# Nanobody mutations against a phosphoribulokinase/uridine kinase domain protein

The target was a phosphoribulokinase/uridine kinase domain-containing protein from Candidatus Roizmanbacteria.

Target sequence: MKELNRPQVILIAGGSCSGKSEFAKWFKNSVIIELDNFYKPKDQVPKDSEWGYNFDHPDAINIKEAADALSLLLKNKKVIIPKYDFIVSERVGKREISINKKTKFVIMEGIFTFYSPLRELAKIKIYLDTPTEVRVARRMIRDVKRKGRTKVEIMANFVHAERNYMKFIKPMKKYADLIIPFSFNPVKFRS

Starting nanobody, numbered sequentially along the chain: QVQLVESGGGLVQAGGSLRLSCAASGSISSLNSVGWYRQAPGKQRELVAVILSDGDTRYADSVEGRSTISSDNAKNTVYLQLSSLKPEDTAVYYCNARKRVRPYGNKYDHYWGQGTQVTVSS

Backbone model:
Amino acid sequence: MKELNRPQVILIAGGSCSGKSEFAKWFKNSVIIELDNFYKPKDQVPKDSEWGYNFDHPDAINIKEAADALSLLLKNKKVIIPKYDFIVSERVGKREISINKKTKFVIMEGIFTFYSPLRELAKIKIYLDTPTEVRVARRMIRDVKRKGRTKVEIMANFVHAERNYMKFIKPMKKYADLIIPFSFNPVKFRS
Amino acid sequence: QVQLVESGGGLVQAGGSLRLSCAASGSISSLNSVGWYRQAPGKQRELVAVILSDGDTRYADSVEGRSTISSDNAKNTVYLQLSSLKPEDTAVYYCNARKRVRPYGNKYDHYWGQGTQVTVSS
Repeated sequence: MKELNRPQVILIAGGSCSGKSEFAKWFKNSVIIELDNFYKPKDQVPKDSEWGYNFDHPDAINIKEAADALSLLLKNKKVIIPKYDFIVSERVGKREISINKKTKFVIMEGIFTFYSPLRELAKIKIYLDTPTEVRVARRMIRDVKRKGRTKVEIMANFVHAERNYMKFIKPMKKYADLIIPFSFNPVKFRS
Repeated sequence: QVQLVESGGGLVQAGGSLRLSCAASGSISSLNSVGWYRQAPGKQRELVAVILSDGDTRYADSVEGRSTISSDNAKNTVYLQLSSLKPEDTAVYYCNARKRVRPYGNKYDHYWGQGTQVTVSS
């Protein structure tokens, strides 16, 4: 028999800058886990001679470790997960995730949440199908302000990311139970 | 090509403080990051702290709250101040710098110093 108060598992996917994190916050009584914490050490990330490390490839993330962590959380009410800093491409620590009696949802959000074995843990799979022009605009605003990169550099990185999005992320939309076909903007989500 | 020279290591009592210096042969403002790693006997090398070209800093959890990384761009030197030292902090401390090979992508050159020993006695 299943426990009647067990949290429901939700997976949220979509491209970079699609609004996954903001969308996840609308779920009341939820615990949110970012799949990005499960990136592998850089020496285990796919690479090529011209680009270097390809963090937009599904083999860059330890999806099995993420699935195991989610299963452990549901079983034991807590789990230790890695803490990843993508600026230095290193795991820099660990943190504890816990659920309690009030927790209704456990949400894992990330670009690769629809990959096995993680996909099979979901009650509901939600895909944010935010248009490419919105995602690139958000990336430009974010990255120009904070990183000292030129607009040309940011666009080149986005083009590379979009090739990998078309190859490895967008096809996973077929597994979605719900597709959100527009830009999510929390400021505009009033009555 | 960047050369990195560490200094400031040594023997220190538990609870004490130490300041490590990393002097670079060229301008540190042209590097993407300069930081410190450490390796204790029988353990893998681990990140300690890093300062980015924009001045932002990152710390490993094991030293957060007891360490400060800073740079002096005029002297091309990066400092790591360690306080409340523990025997577990005993390691060889290495300076590391990263420089992006091209303006875009994720290909980096890494530069390493020779290391400086820090020993914390109980």

All structures and binding effects here were computed rather than measured, and may be mistaken.

## Candidate 1

Lysine 107 to asparagine and histidine 110 to aspartate, both in CDR3, greatly improved predicted binding. Lys107 had touched target Ser49, Trp51 and Gly52, while Asn107 hydrogen-bonded to the backbone of target Glu50 and Trp51. His110 had only grazed target Lys42, whereas Asp110 formed a salt bridge with it. That charge pairing plausibly helped, though neither mutation was tried alone. Both were carried forward.

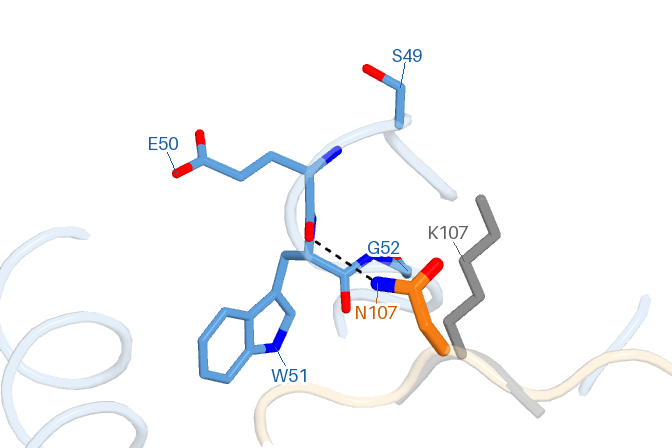
Lysine 107 to asparagine beside target Ser49 to Gly52, with the old side chain gray, the new one orange and target residues blue. Only one of the repeated predictions is pictured each time, with dashes for its possible hydrogen bonds; some don't hold up in repeat predictions, and the text doesn't count them.

## Candidate 2

With tyrosine 59 to valine in CDR2 and asparagine 107 to threonine in CDR3, the candidate came out behind the best design so far in the prediction. Position 59 only brushed target Val92 with either residue. Thr107 lost the hydrogen bonds to the backbone of target Glu50 and Trp51, perhaps because its hydroxyl had less reach than the amide. Neither mutation was kept.

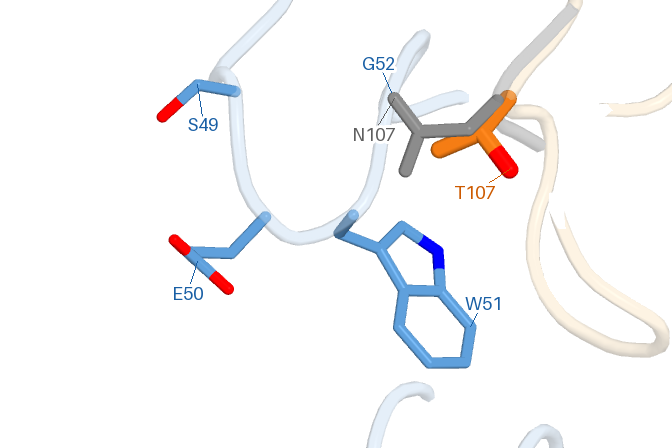
Asparagine 107 to threonine, with target Ser49, Glu50, Trp51 and Gly52.

## Candidate 3

Tyrosine 108 to asparagine and aspartate 110 to threonine, both in CDR3, sharply decreased predicted affinity. The nanobody could no longer be placed reliably. Tyr108 had made no stable target contact, so losing the charge that paired Asp110 with target Lys42 was the more obvious suspect, though the tyrosine may have supported the loop. Both mutations were discarded.

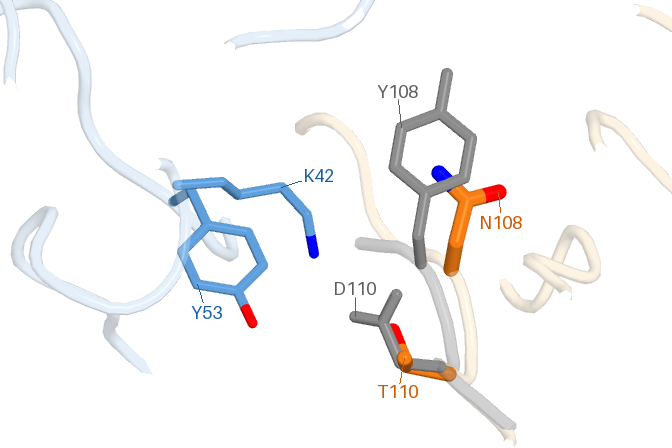
Aspartate 110 to threonine and tyrosine 108 to asparagine, overlaid on the earlier design's pose near target Lys42 and Tyr53.

## Candidate 4

Arginine 98 to lysine and proline 103 to lysine in CDR3 left the candidate far behind in the prediction. Arg98 had rested against target Lys42, hydrogen-bonded to the target Val88 backbone and formed a salt bridge with target Glu90. Lys98 retained only the unfavorable closeness to Lys42's positive charge. Lys103 packed against target Glu153, which the proline had hardly reached, but binder Asn106 and Asn107 lost hydrogen bonds. The pair was dropped.

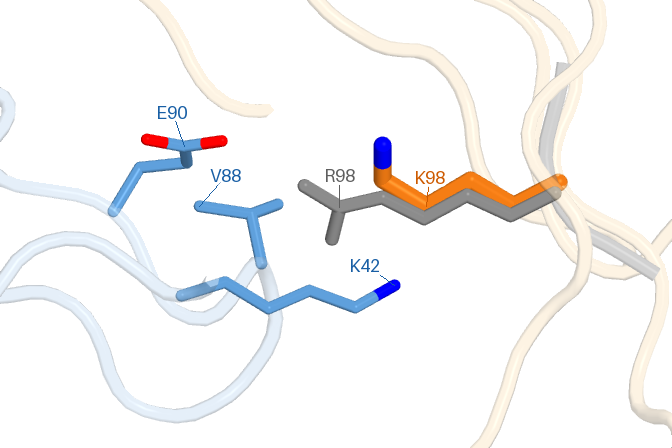
Arginine 98 to lysine, with target Lys42, Val88 and Glu90.

## Candidate 5

Predicted binding was reduced by tyrosine 59 to tryptophan in CDR2 with arginine 98 to lysine in CDR3. The larger ring at 59 still only skimmed target Val92. Lys98 again missed target Val88 and Glu90, and binder Asn107 lost its hydrogen bonds. Positive charge alone apparently could not replace arginine's longer, branched head. Neither mutation was retained.

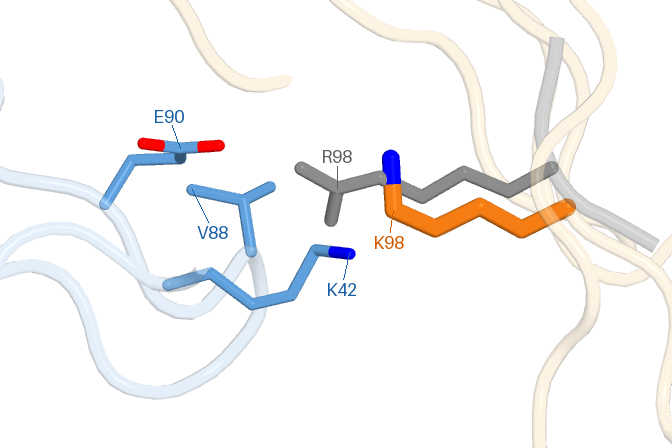
Arginine 98 to lysine, shown against target Lys42, Val88 and Glu90.

## Candidate 6

Leucine 52 to isoleucine in CDR2 and tyrosine 108 to arginine in CDR3 left predicted binding essentially unchanged. Ile52 packed against target Ile87 as leucine had. Arg108 added hydrogen bonds with target Lys42 and Gly148 and a salt bridge with target Glu153, but approached the positive target Arg149. Binder Gly105 and Asn106 meanwhile lost backbone hydrogen bonds, so gains and losses may have cancelled. The best design so far stood.

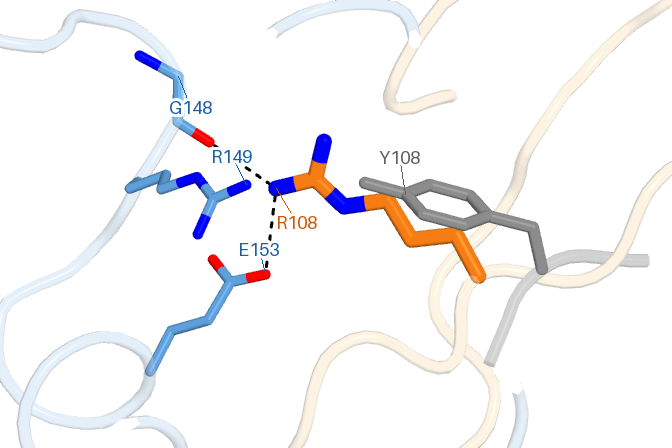
Tyrosine 108 to arginine, with target Gly148, Arg149 and Glu153.

## Candidate 7

Predicted affinity decreased with arginine 98 to tyrosine and glycine 105 to leucine in CDR3. Tyr98 lay against target Lys42 without charge repulsion, but gave up the bonds to target Val88 and Glu90. Leu105 packed against target Trp51, which binder Tyr104 no longer did, and glycine's backbone hydrogen bond to target Asn157 disappeared. The new packing seemed a poor trade for polar contacts, and both mutations were dropped.

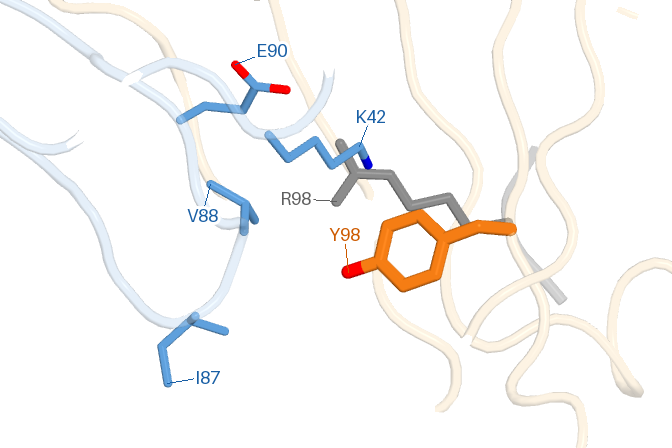
Arginine 98 to tyrosine, with target Lys42, Ile87, Val88 and Glu90.

## Candidate 8

Arginine 58 to tyrosine in CDR2 and asparagine 106 to threonine in CDR3 greatly reduced predicted binding. No dependable pose emerged. Arg58 had paired with target Asp85 and lain across target Ile87 and Val88. Asn106 had joined the target strand at Trp51 and Tyr53 through backbone pairing and a side-chain hydrogen bond. Disturbing either site could have been responsible, and neither mutation was kept.

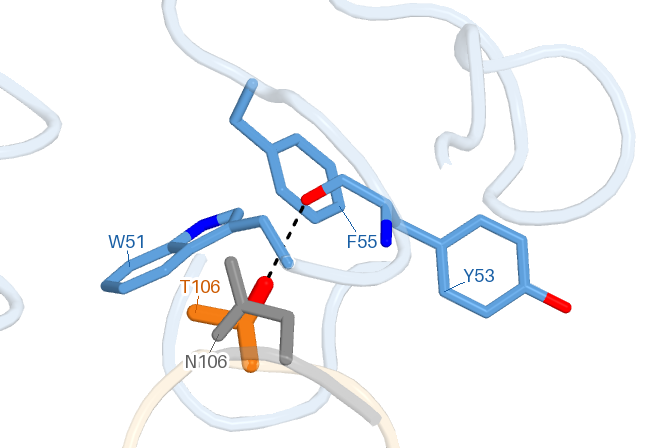
Asparagine 106 to threonine, with target Trp51, Tyr53 and Phe55.

## Candidate 9

Tyrosine 104 to isoleucine and glycine 105 to glutamate in CDR3 came out about level in the prediction. Ile104 kept the packing against target Trp51 and added target Ala156 and His160. Glu105 kept the backbone bond to target Asn157 and formed salt bridges with target Arg146 and Arg149. However, the pose shifted and binder Asn106 lost its hydrogen bonds to target Trp51 and Tyr53, possibly offsetting those gains. The pair was not adopted.

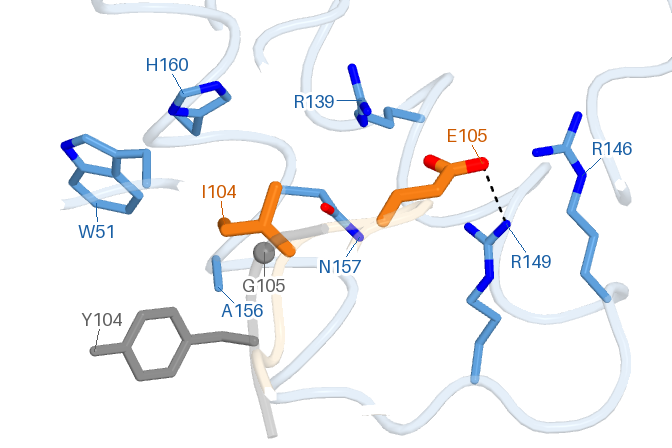
Tyrosine 104 to isoleucine and glycine 105 to glutamate, with target Trp51, Arg139, Arg146, Arg149, Ala156, Asn157 and His160.

## Candidate 10

Predicted binding was about the same after arginine 100 to tyrosine and tyrosine 108 to tryptophan in CDR3. Tyr100 replaced charge repulsion from target Arg149 with a hydrogen bond, but gave up a salt bridge with target Glu153. Trp108 newly packed against target Lys42, Tyr53 and Phe55, while binder Asn107 lost its hydrogen bonds. These exchanges appeared to balance, and neither mutation was carried forward.

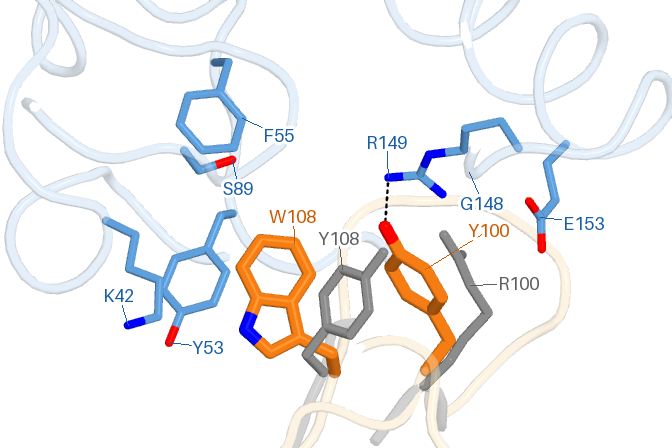
Tyrosine 108 to tryptophan and arginine 100 to tyrosine, with target Lys42, Tyr53, Phe55, Ser89, Gly148, Arg149 and Glu153.

## Candidate 11

Arginine 102 to serine and aspartate 109 to glutamine in CDR3 increased predicted affinity. Arg102 had rested against target Glu50, but Ser102 had no lasting target contact, and neither did either residue at 109. Nearby, binder Pro103 and Tyr104 gained packing against target Glu153, and Gly105 gained a backbone hydrogen bond to target Arg149. Binder Arg100 lost its salt bridge, and Asn107 its hydrogen bond to target Trp51. The benefit may have been indirect, with the loop settling better against the target helix. This became the best design so far.

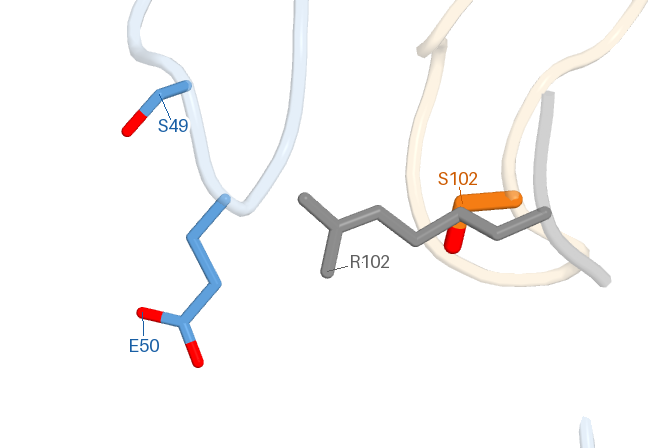
Arginine 102 to serine, with target Ser49 and Glu50.

## Candidate 12

Arginine 98 to histidine and arginine 100 to tyrosine in CDR3 came out behind in the prediction. His98 hydrogen-bonded to target Lys42 and Tyr100 to target Arg149, each replacing an encounter between like charges. Yet binder Pro103 lost its packing against target Glu153, and Asn107 lost contact with target Glu50 and Trp51. Arg98 may have helped hold the loop in shape. Both mutations were discarded.

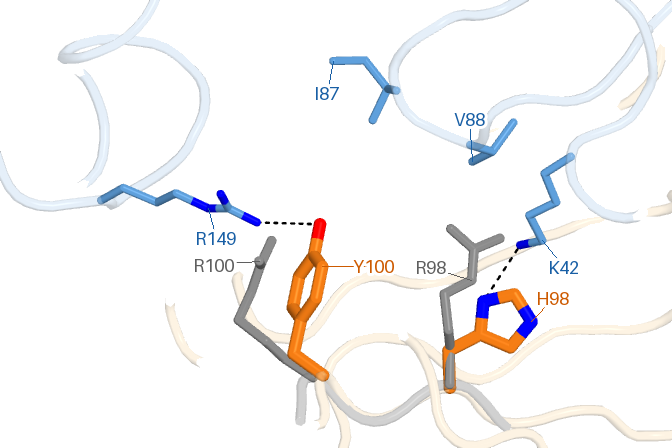
Arginine 98 to histidine and arginine 100 to tyrosine, with target Lys42, Ile87, Val88 and Arg149.

## Candidate 13

Asparagine 107 to proline and glutamine 109 to aspartate in CDR3 reduced predicted binding. Proline, which cannot donate a hydrogen bond, lost the link to the target Glu50 backbone and only grazed target Trp51 and Gly52. Position 109 stayed off the target, although the reversion may have mattered indirectly. Binder Arg98 regained its salt bridge with target Glu90, apparently too little to compensate. The pair was dropped.

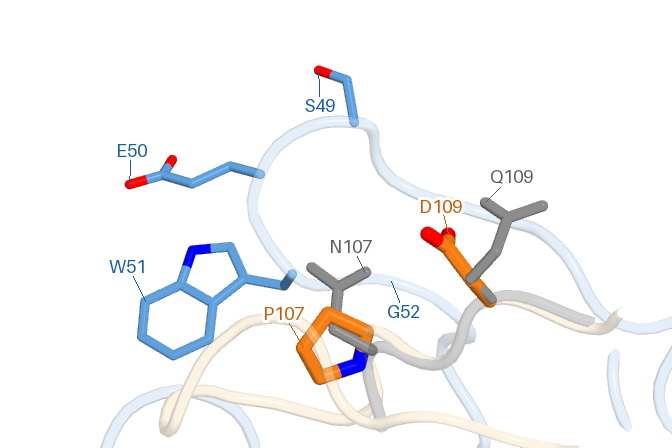
Asparagine 107 to proline and glutamine 109 to aspartate, with target Ser49 to Gly52.

## Candidate 14

With arginine 100 to leucine and glycine 105 to proline in CDR3, predicted affinity decreased. Leu100 removed the repulsion from target Arg149 and packed against target Glu153, which binder Pro103 and Tyr104 no longer did. Pro105 traded glycine's backbone hydrogen bonds for packing against target Ala156 and Asn157, and binder Asn106 lost its pairing with target Trp51. Proline's rigid ring may have distorted the loop. Neither mutation was kept.

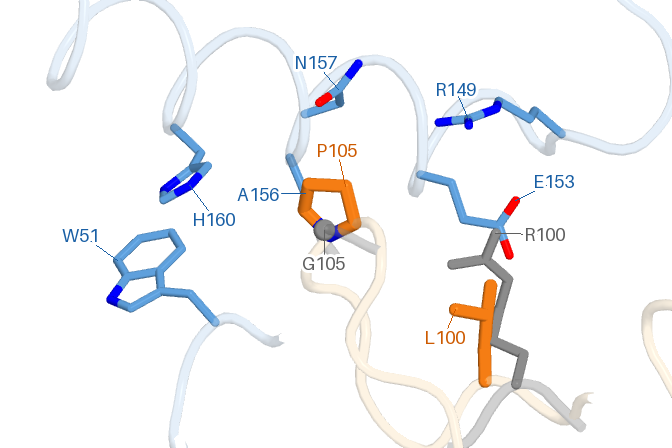
Glycine 105 to proline and arginine 100 to leucine, with target Trp51, Arg149, Glu153, Ala156, Asn157 and His160.

## Candidate 15

Arginine 58 to serine in CDR2 and arginine 100 to tryptophan in CDR3 came out far behind in the prediction. The nanobody's placement became uncertain. Serine offered neither the charge to pair with target Asp85 nor the length to cover target Ile87 and Val88. As in candidate 8, replacing Arg58 coincided with losing the pose, though a bulky Trp100 near target Arg149 could have contributed. Both mutations were discarded.

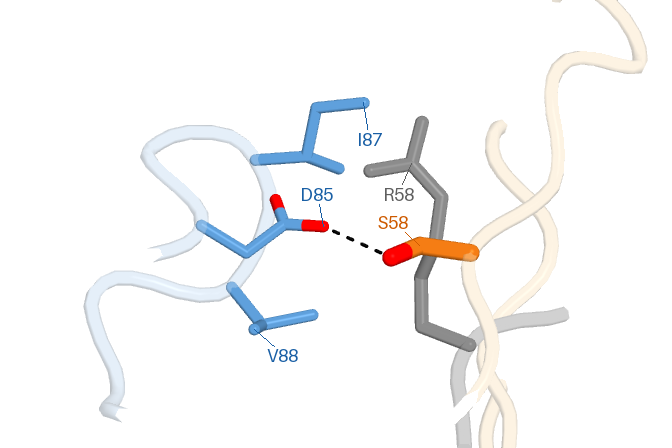
Arginine 58 to serine, with target Asp85, Ile87 and Val88.

## Final design

Candidate 11 was the best overall, carrying Ser102, Asn107, Gln109 and Asp110. Its predicted binding was greatly improved over the start, with moderate confidence in the modelled interface.

Final sequence: QVQLVESGGGLVQAGGSLRLSCAASGSISSLNSVGWYRQAPGKQRELVAVILSDGDTRYADSVEGRSTISSDNAKNTVYLQLSSLKPEDTAVYYCNARKRVSPYGNNYQDYWGQGTQVTVSS

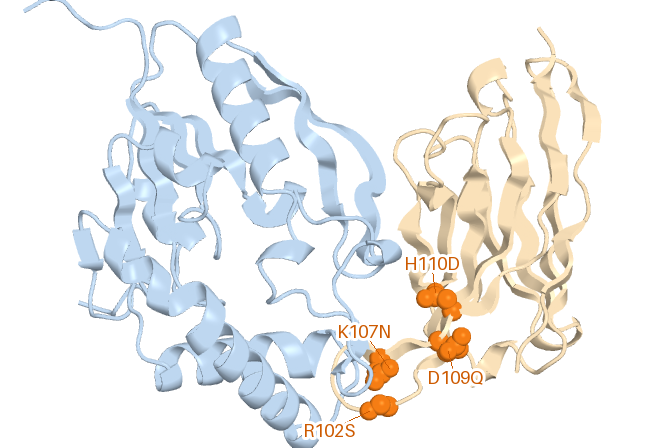
The final complex, with the target pale blue, the nanobody pale orange and side chains that differ from the start as orange spheres.

## What the predictions favored

Every candidate carried paired mutations, so preferences at single positions remained inferences. At one patch, the predictions favored binder Arg58, with its charge at target Asp85 and its long side chain over target Ile87 and Val88. Hydrophobic binder Leu47, Val50 and Leu52 surrounded it, with isoleucine apparently tolerated at 52. Framework Tyr37 and Asp61, never varied, bonded to target Glu90 and Lys83, respectively.

In CDR3, they favored an acidic residue at 110 facing target Lys42, and asparagines at 106 and 107 bonding to the target backbone from Glu50 to Tyr53. Position 104 suited an aromatic or hydrophobic side chain against target Trp51. Position 105 suited a residue that kept its backbone bond to target Asn157, as glycine and glutamate did. Serine at 102 with glutamine at 109 seemed to help indirectly.

The predictions argued against replacing Arg58 or Arg98, removing the charge at 110, or putting proline at 105 or 107. Extra side-chain contacts brought no predicted gain when they came at the cost of CDR3's hydrogen bonds to the target backbone.